Researcher: The target is phosphoglycerate mutase from Bacteroidota: MKTIFLLRHAKSDWSNKELLDYNRPLNNRGLKDASFMSKLLKDKLSFIEAVYSSTATRAEQTTHFFAKEFGIKKEDVYWKKEIYDYHYEMQKLIRILLTIENRFQQVLFVGHNPGISEMAFYLCGEPCITMPTCCILKIELQINHWEEISANCGNYIFQEYPKKYKNK

The starting binder is a nanobody: QVQLQESGGGLVQPGGSLRLSCAASGSIDNLIAMGWYRQDPGKGRELVALIIDDDLYTYAGSVKGRFTISRDNAKNTVYLEMSSLKPEDTAVYYCNAQDAEYYEDFEDFWGQGTQVTVSS

Structure prediction before any mutation:
């Protein structure tokens, strides 16, 4: 059995419209959300073996908090620009999952909407799940090798996101 | 409460250098990020440089290779070394800090701003 944790990057800063989207950073809310949600995930898990992350600035900043909580050095993260480039091309994102090394059983995958939400639906068939920023989805995949990924191969286990923990 | 005190702005010729300083005081034990934003009149604030947890450094593409952010943890002070300054770097520069407090109404911490003007 393989387990994937899908993470949508935290809230972005839209105040500068002249900025290249690839370079768009987290806003201050996004930084706090990423810090909080990384600790929350650590409290629910004993380990993560690998992190696959988009290289866009907002994803890198989000991944920093999660990798640090799980003792994964920045140089040991699998940085994939393709996760950014293919965020409208869910089938190409799935191909990245097929390349995950089989020695990894529990993997964090950090990406962007709509692709990451579409990938979640492809894997577990939860049609109403739209991933908000800094949302973590745990999916248990009924496979022994990452190359075996196919539609509906996974079971949705839980979803965590910042709004769930904010006071009214 | 976190208070931020900026210094080091001013007028400089194109190609020149400046060093901005931002000293943090107050409830500073729980800071997760410190850095610099800049703003032209009538526009939103743009990230210039950020240090997250003292080990992740982020730069805007327009300043990469020319600006260097650093932190002196003993003084709780963040510096922005600006070199090869261009007229388009003219802006008000704001120090920013974020803590790990996670409440519905949490505040961003900002300095008062310091003017940098690059002009011949």
């Amino acid at each position: 059995m393989k387990t994937i944790f899908l993470l949508r990057h935290a809230k972005s800063d839209w105040s500068n419209k002249e900025l290249l989207d690839y370079n768009r950073p987290l806003n201050n809310r996004g930084l706090k959300d990423a810090s909080f949600m990384s600790k929350l995930l650590k409290d629910k898990l004993s380990f993560i073996e690998a992190v696959y992350s988009s290289t866009a600035t907002r994803a890198e900043q989000t991944t920093h908090f999660f990798a640090k909580e799980f003792g994964i050095k920045k140089e040991d993260v699998y940085w994939k620009k393709e996760i950014y480039d293919y965020h409208y091309e869910m089938q190409k994102l799935i191909r990245i999952l097929l390349t995950i090394e089989n020695r990894f059983q529990q993997v964090l995958f950090v990406g962007h909407n709509p692709g990451i939400s579409e990938m979640a639906f492809y894997l577990c068939g939860e049609p109403c799940i739209t991933m908000p920023t800094c949302c973590i989805l745990k999916i248990e995949l009924q496979i022994n090798h990452w190359e075996e990924i196919s539609a509906n191969c996974g079971n949705y286990i839980f979803q965590e996101y910042p709004k769930k923990y904010k006071n009214k | 409460q976190v208070q931020l005190q900026e210094s080091g702005g001013g007028l400089v010729q194109p190609g020149g250098s400046l060093r901005l300083s931002c000293a943090a005081s107050g409830s500073i034990d729980n800071l997760i990020a410190m850095g610099w934003y800049r703003q032209d009149p009538g526009k939103g604030r743009e990230l210039v440089a950020l240090i997250i947890d003292d080990d992740l450094y982020t730069y805007a593409g327009s300043v990469k290779g020319r600006f260097t952010i650093s932190r002196d943890n003993a003084k709780n002070t963040v510096y922005l070394e600006m070199s090869s300054l261009k007229p388009e770097d003219t802006a008000v520069y704001y120090c920013n800090a974020q803590d790990a407090e996670y409440y519905e109404d949490f505040e961003d911490f900002w300095g008062q701003g310091t003017q940098v003007t690059v002009s011949s």

Where do they meet?

Modeller: Mainly along the target's helical residues from Asn28 to Phe36 and from Glu60 to Lys68, with nearby loop residues such as Pro25. Numbering is sequential along each chain, without an antibody scheme. All structures and binding effects here are computed, and none is measured.

Researcher: Where does changing the binder's phenylalanine 106 to glutamate leave binding?

Modeller: Behind the starting design, in the prediction. Phe106, in CDR3, packs against target Arg29 and Lys32. Glutamate might seem to suit their charges, but gives no reliable pose, suggesting that the ring's packing matters more.

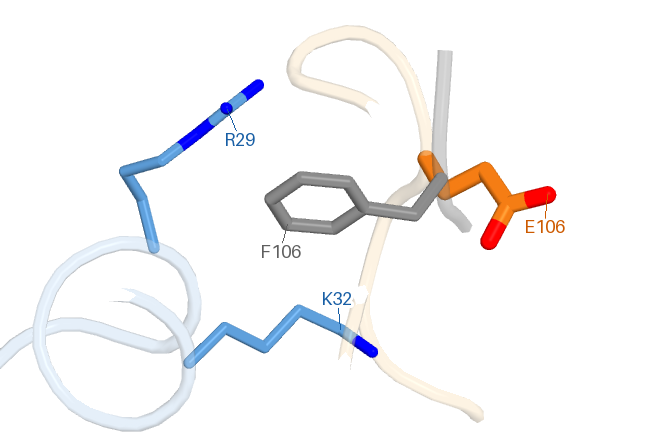
Phenylalanine 106 to glutamate, overlaid on the earlier pose by target Arg29 and Lys32, with the old side chain gray, the new orange and the target blue. Only one of the repeated predictions is pictured each time, with dashes for its possible hydrogen bonds; the discussion ignores those that don't recur across predictions.

Researcher: Would you expect glutamate 101 to tryptophan to loosen the hold?

Modeller: Yes, the predicted hold is far looser. This CDR3 residue makes a backbone hydrogen bond to target Lys32. Tryptophan leaves the pose uncertain, perhaps through bulk or the lost negative charge.

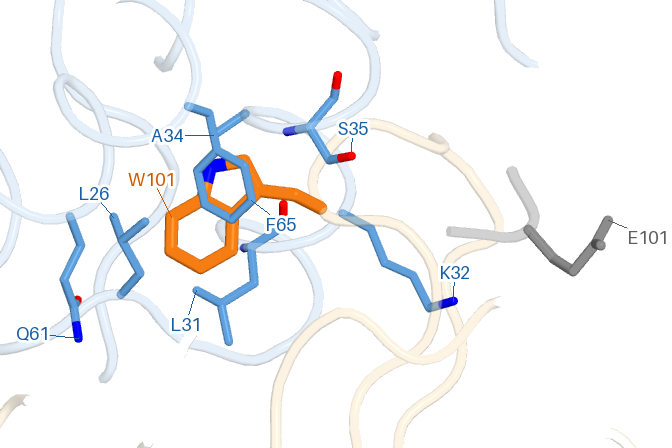
Glutamate 101 to tryptophan, overlaid on the earlier pose near target Leu31, Lys32 and Ser35.

Researcher: Briefly: glutamate 101 to tyrosine with phenylalanine 106 to aspartate?

Modeller: They greatly impair predicted binding. Both original residues contact target Lys32, but with no dependable pose for the pair, I cannot divide the blame.

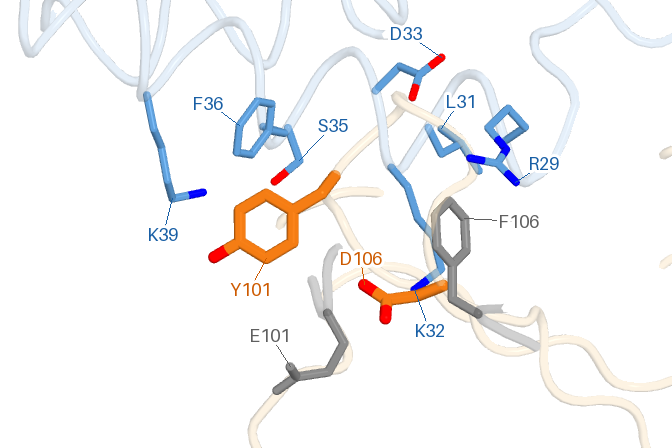
Glutamate 101 to tyrosine and phenylalanine 106 to aspartate, overlaid on the earlier pose near target Arg29, Lys32 and Phe36.

Researcher: How does isoleucine 32 to valine compare?

Modeller: It is predicted far behind. The binder's Ile32, in CDR1, rests against target Leu31 and Phe65. Valine is one carbon smaller and may underfill that hydrophobic patch, though its placement is unresolved.

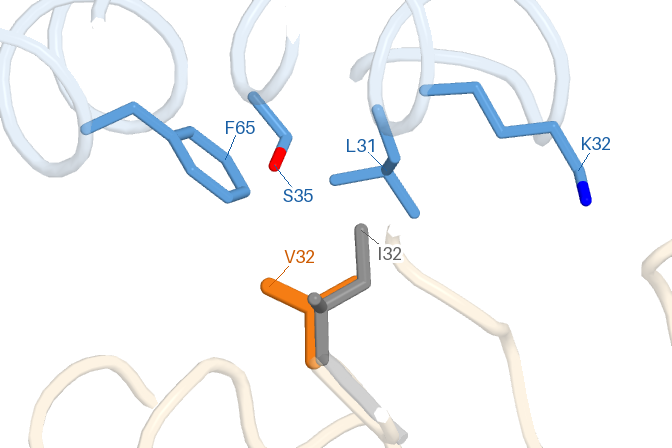
Isoleucine 32 to valine, near target Leu31 and Phe65.

Researcher: Would threonine 58 to tyrosine loosen the hold?

Modeller: No, it tightens the modelled hold. This CDR2 position trades a hydrogen bond to target Gln61 for packing on target Pro25 and Thr57. Aromatic rings sit well against proline, which may outweigh losing two other contacts, binder Ile32 with target Leu31 and binder Arg45 with target Ser15. This candidate becomes the working design.

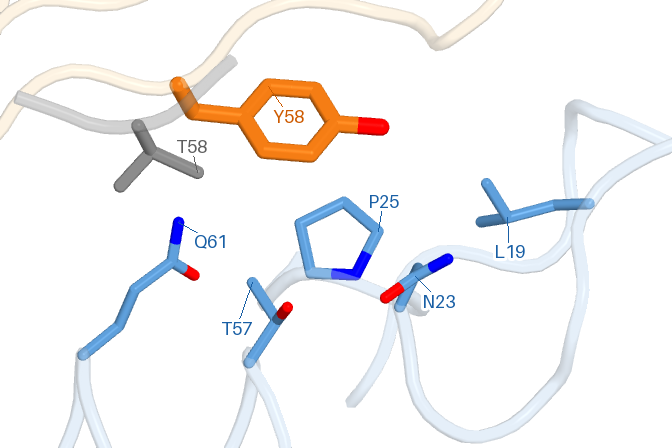
Threonine 58 to tyrosine, near target Pro25, Thr57 and Gln61.

Researcher: Briefly: aspartate 53 to isoleucine?

Modeller: It severely impairs computed binding. Asp53, in CDR2, hydrogen-bonds to target His64 and forms a salt bridge with target Lys68. Isoleucine's side chain can do neither, which probably explains why no convincing pose emerges.

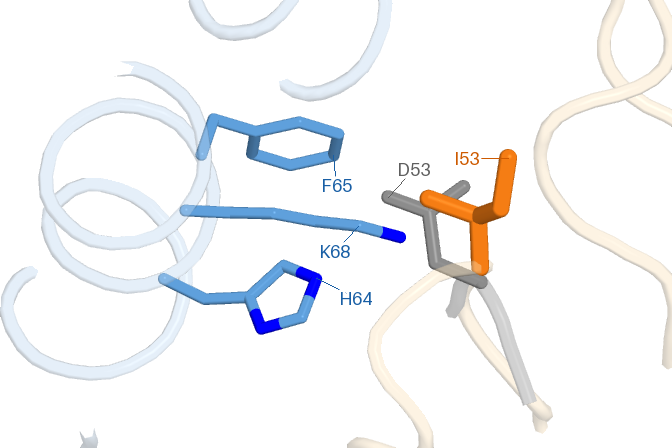
Aspartate 53 to isoleucine, overlaid on the earlier pose near target His64 and Lys68.

Researcher: Where does tyrosine 58 to leucine with tyrosine 102 to phenylalanine stand?

Modeller: Far behind the working design in the prediction, with an uncertain pose. Tyr102, in CDR3, packs on target Lys32, Asp33, Phe36 and Lys166 and hydrogen-bonds to Asp33. The pair removes its hydroxyl and the ring against target Pro25, so either loss could be responsible.

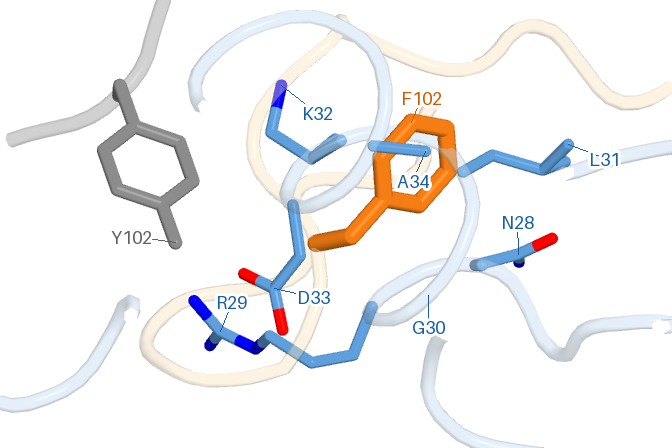
Tyrosine 102 to phenylalanine, overlaid on the earlier pose near target Lys32 and Asp33.

Researcher: Would you expect isoleucine 32 to phenylalanine to weaken the grip?

Modeller: Yes, the predicted grip is much weaker. The binder's Ile32 now only grazes target Leu31, Lys32 and Ser35, yet phenylalanine yields no trustworthy pose. Taken with valine, this suggests a narrow size preference, which such light contacts do not explain.

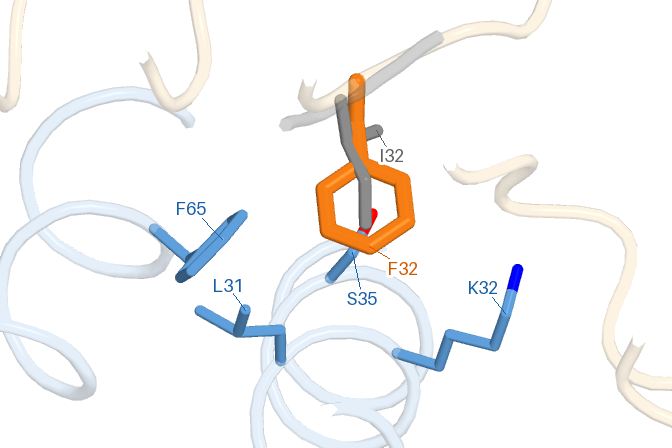
Isoleucine 32 to phenylalanine, near target Leu31, Lys32 and Ser35.

Researcher: Briefly: leucine 50 to tyrosine?

Modeller: It sharply impairs modelled binding. Leu50, in CDR2, lies against target Leu31. The variant cannot be placed reliably, perhaps because a large ring crowds that hydrophobic contact.

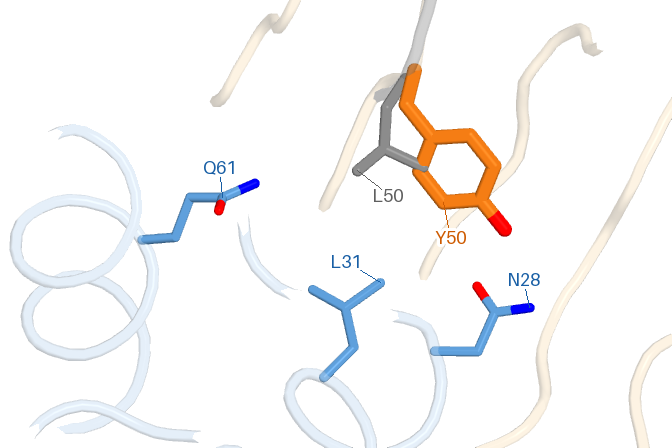
Leucine 50 to tyrosine, near target Asn28, Leu31 and Gln61.

Researcher: Where does tyrosine 58 to asparagine with phenylalanine 106 to aspartate fall?

Modeller: Far behind, as computed, and without a settled pose. Small polar groups replace two rings, one against target Pro25 and Thr57, the other against target Arg29 and Lys32. This candidate cannot separate their effects.

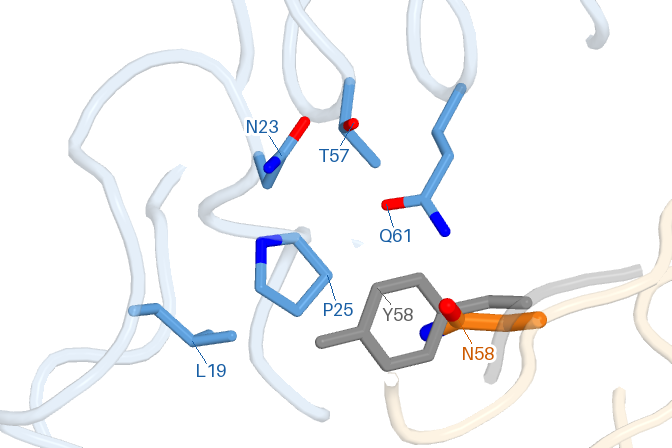
Tyrosine 58 to asparagine, near target Pro25 and Thr57.

Researcher: Would phenylalanine 106 to aspartate alone loosen the hold?

Modeller: Yes, the predicted hold loosens greatly and the pose is again uncertain, so this substitution could account for both pairs containing it. As with glutamate, an acid apparently cannot replace a ring lying along the carbon chains of target Arg29 and Lys32.

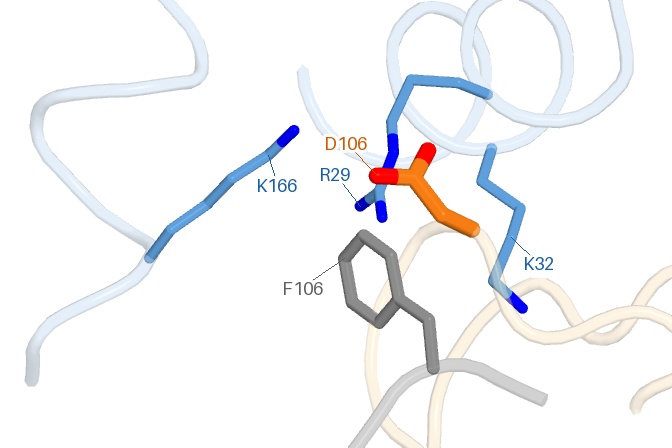
Phenylalanine 106 to aspartate, overlaid on the earlier pose near target Arg29, Lys32 and Lys166.

Researcher: Briefly: glutamine 98 to leucine?

Modeller: It greatly improves predicted binding. In CDR3, Gln98 packs only on target Asn28. Leucine also reaches target Leu31 and Lys32, and binder Phe106 gains contact with Asn28. A compact hydrophobic group seems to fill this spot well, and the working design now carries Leu98 with Tyr58.

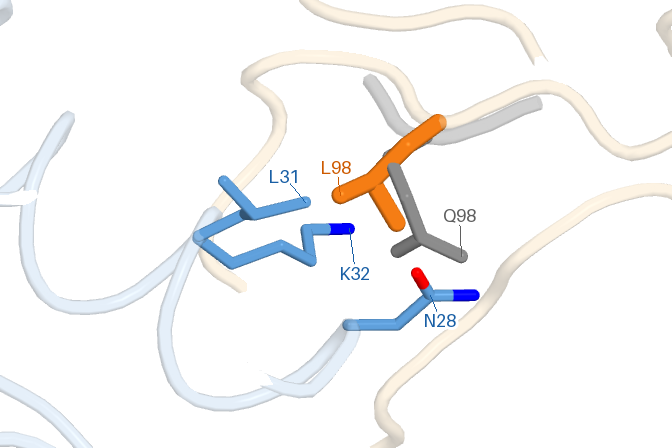
Glutamine 98 to leucine, near target Asn28, Leu31 and Lys32.

Researcher: Where does leucine 98 to tyrosine stand?

Modeller: It is modelled far behind. Leucine nestles among target Asn28, Leu31 and Lys32, while tyrosine has no clear pose and may be too bulky for that space.

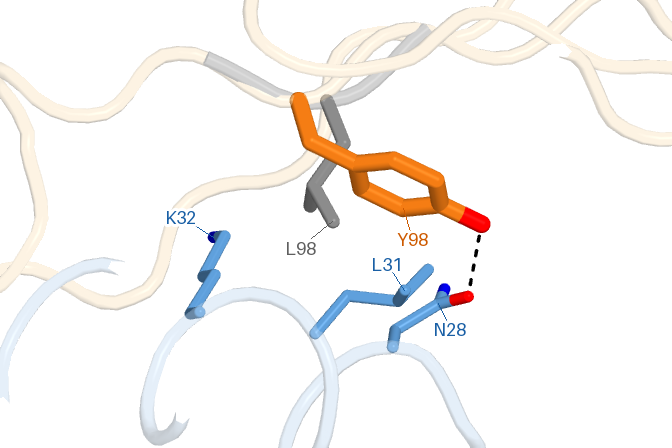
Leucine 98 to tyrosine, near target Asn28, Leu31 and Lys32.

Researcher: Would aspartate 54 to glycine with aspartate 105 to asparagine loosen the hold?

Modeller: No, the computed hold is tighter, and both join the working design. Neither aspartate touches the target steadily, nor does Gly54 in CDR2, while Asn105 in CDR3 only brushes target Arg29. The contacts do not explain the gain, and neither substitution can be credited alone.

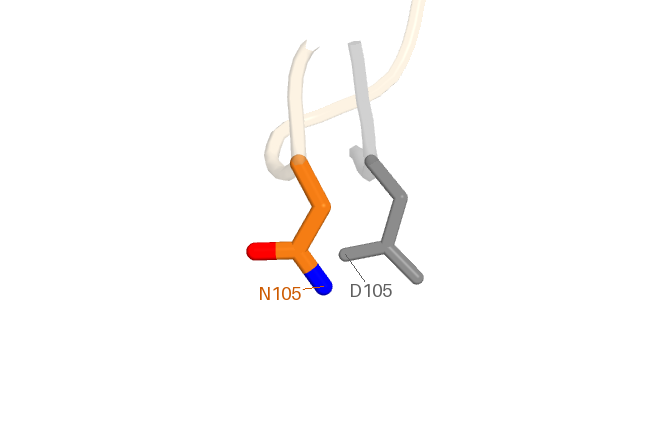
Aspartate 105 to asparagine, with no target residue close enough to draw.

Researcher: Briefly: leucine 98 to histidine?

Modeller: It strongly impairs predicted binding. Histidine still packs on target Asn28 and Leu31 and adds a hydrogen bond to Asn28, but loses target Lys32. Binder Asp108 gains packing on Asn28, whereas binder Asn96 and Phe106 lose their contacts with it and Glu107 loses its backbone bond to Lys32. Nonpolar fit seems worth more here than a new hydrogen bond.

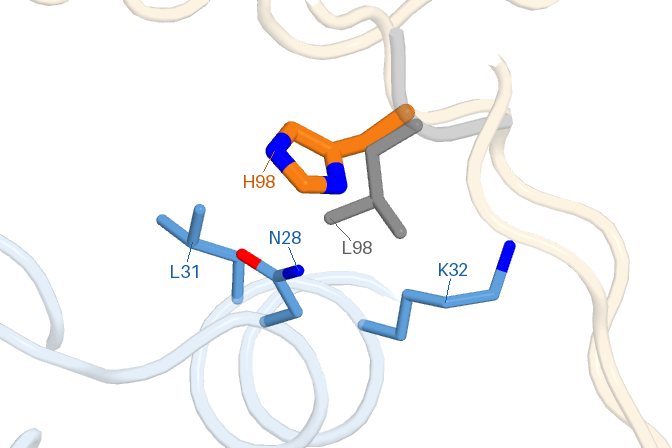
Leucine 98 to histidine, near target Asn28, Leu31 and Lys32.

Researcher: How does tyrosine 58 to glutamine compare with the working design?

Modeller: It falls far behind in the prediction. Glutamine keeps target Pro25 and hydrogen-bonds to target Gln61, as threonine did, but gives up target Thr57. Binder Asp53 gains contacts with target Phe65 and Lys68, while binder Tyr37 and Asn96 lose hydrogen bonds to target Asn28, and Glu107 its bond to Lys32. The ring may help seat the whole binder.

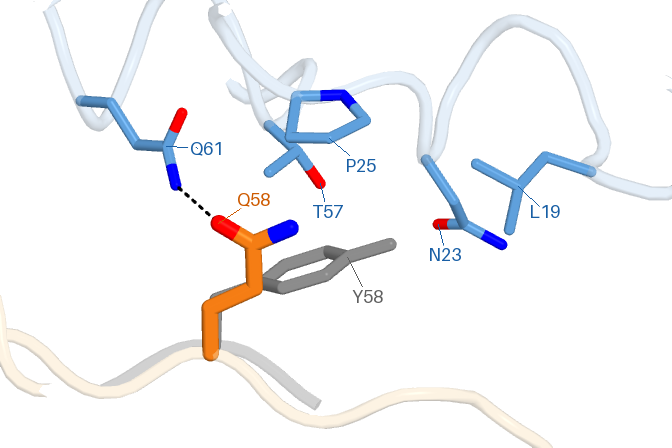
Tyrosine 58 to glutamine, near target Pro25, Thr57 and Gln61.

Researcher: Would you expect leucine 50 to isoleucine to loosen the hold?

Modeller: No, the predicted hold is about the same, and leucine stays. It now lightly touches target Leu31 and Gln61, and isoleucine just Leu31. Unlike tyrosine, an aliphatic group of equal size appears to fit.

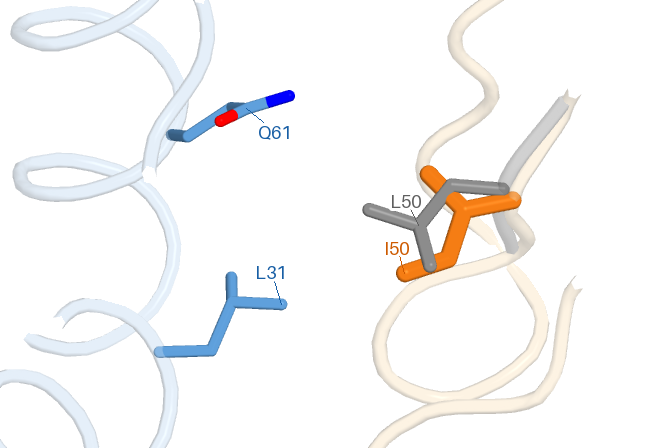
Leucine 50 to isoleucine, near target Leu31 and Gln61.

Researcher: Briefly: isoleucine 52 to glutamine with aspartate 53 to tryptophan?

Modeller: They impair modelled binding. In CDR2, Gln52 keeps isoleucine's packing on target Leu31, Gln61 and Phe65, adding His64 and hydrogen bonds to Gln61. Trp53 retains only a backbone bond to target His64, losing the Lys68 salt bridge. Elsewhere, binder Leu56 and Glu104 gain contacts, but Leu98 loses target Lys32. The missing salt bridge may matter, as isoleucine at 53 suggests, though neither substitution is isolated.

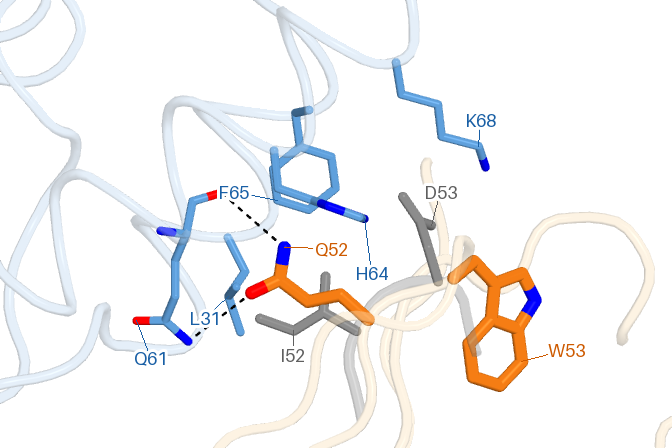
Isoleucine 52 to glutamine and aspartate 53 to tryptophan, near target Gln61, His64, Phe65 and Lys68.

Researcher: Which design comes out best overall?

Modeller: The one carrying Gly54, Tyr58, Leu98 and Asn105, predicted to bind far better than the start, with a confidently modelled interface: QVQLQESGGGLVQPGGSLRLSCAASGSIDNLIAMGWYRQDPGKGRELVALIIDGDLYYYAGSVKGRFTISRDNAKNTVYLEMSSLKPEDTAVYYCNALDAEYYENFEDFWGQGTQVTVSS

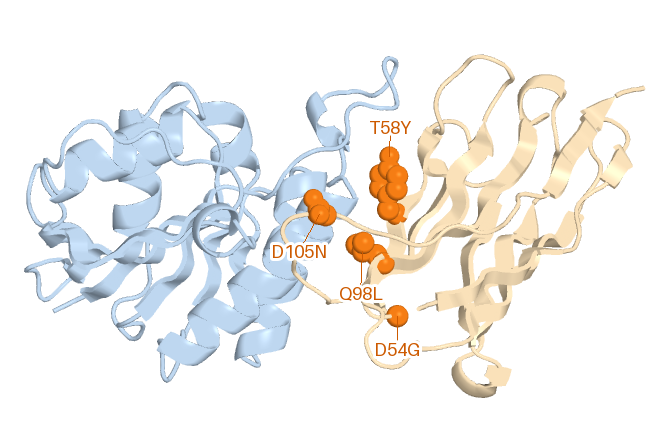
The final complex, with the target pale blue, the binder pale orange and the changed side chains as orange spheres.

Researcher: What does this target want from a binder?

Modeller: The predictions favor close packing around target Asn28, Leu31 and Lys32, with leucine at binder position 98 and phenylalanine at 106. Binder Tyr37, Asn96 and Asp108 surround Asn28 with hydrogen bonds, while Asp99, Glu101, Tyr102 and Glu107 engage Lys32. Across the site, they favor tyrosine at 58 against target Pro25 and Thr57, and aspartate at 53 facing target His64 and Lys68. Binder Ile52 and Leu56 pack around target Gln61. Position 32 does best as isoleucine, and 50 accepts leucine or isoleucine. Gly54 and Asn105 are supported only as a pair.

The predictions argue against acids at binder position 106, large rings at 32, 50, 98 or 101, shrinking Ile32, and removing the charge at 53. At 58 and 98, they disfavor trading packing for a hydrogen bond.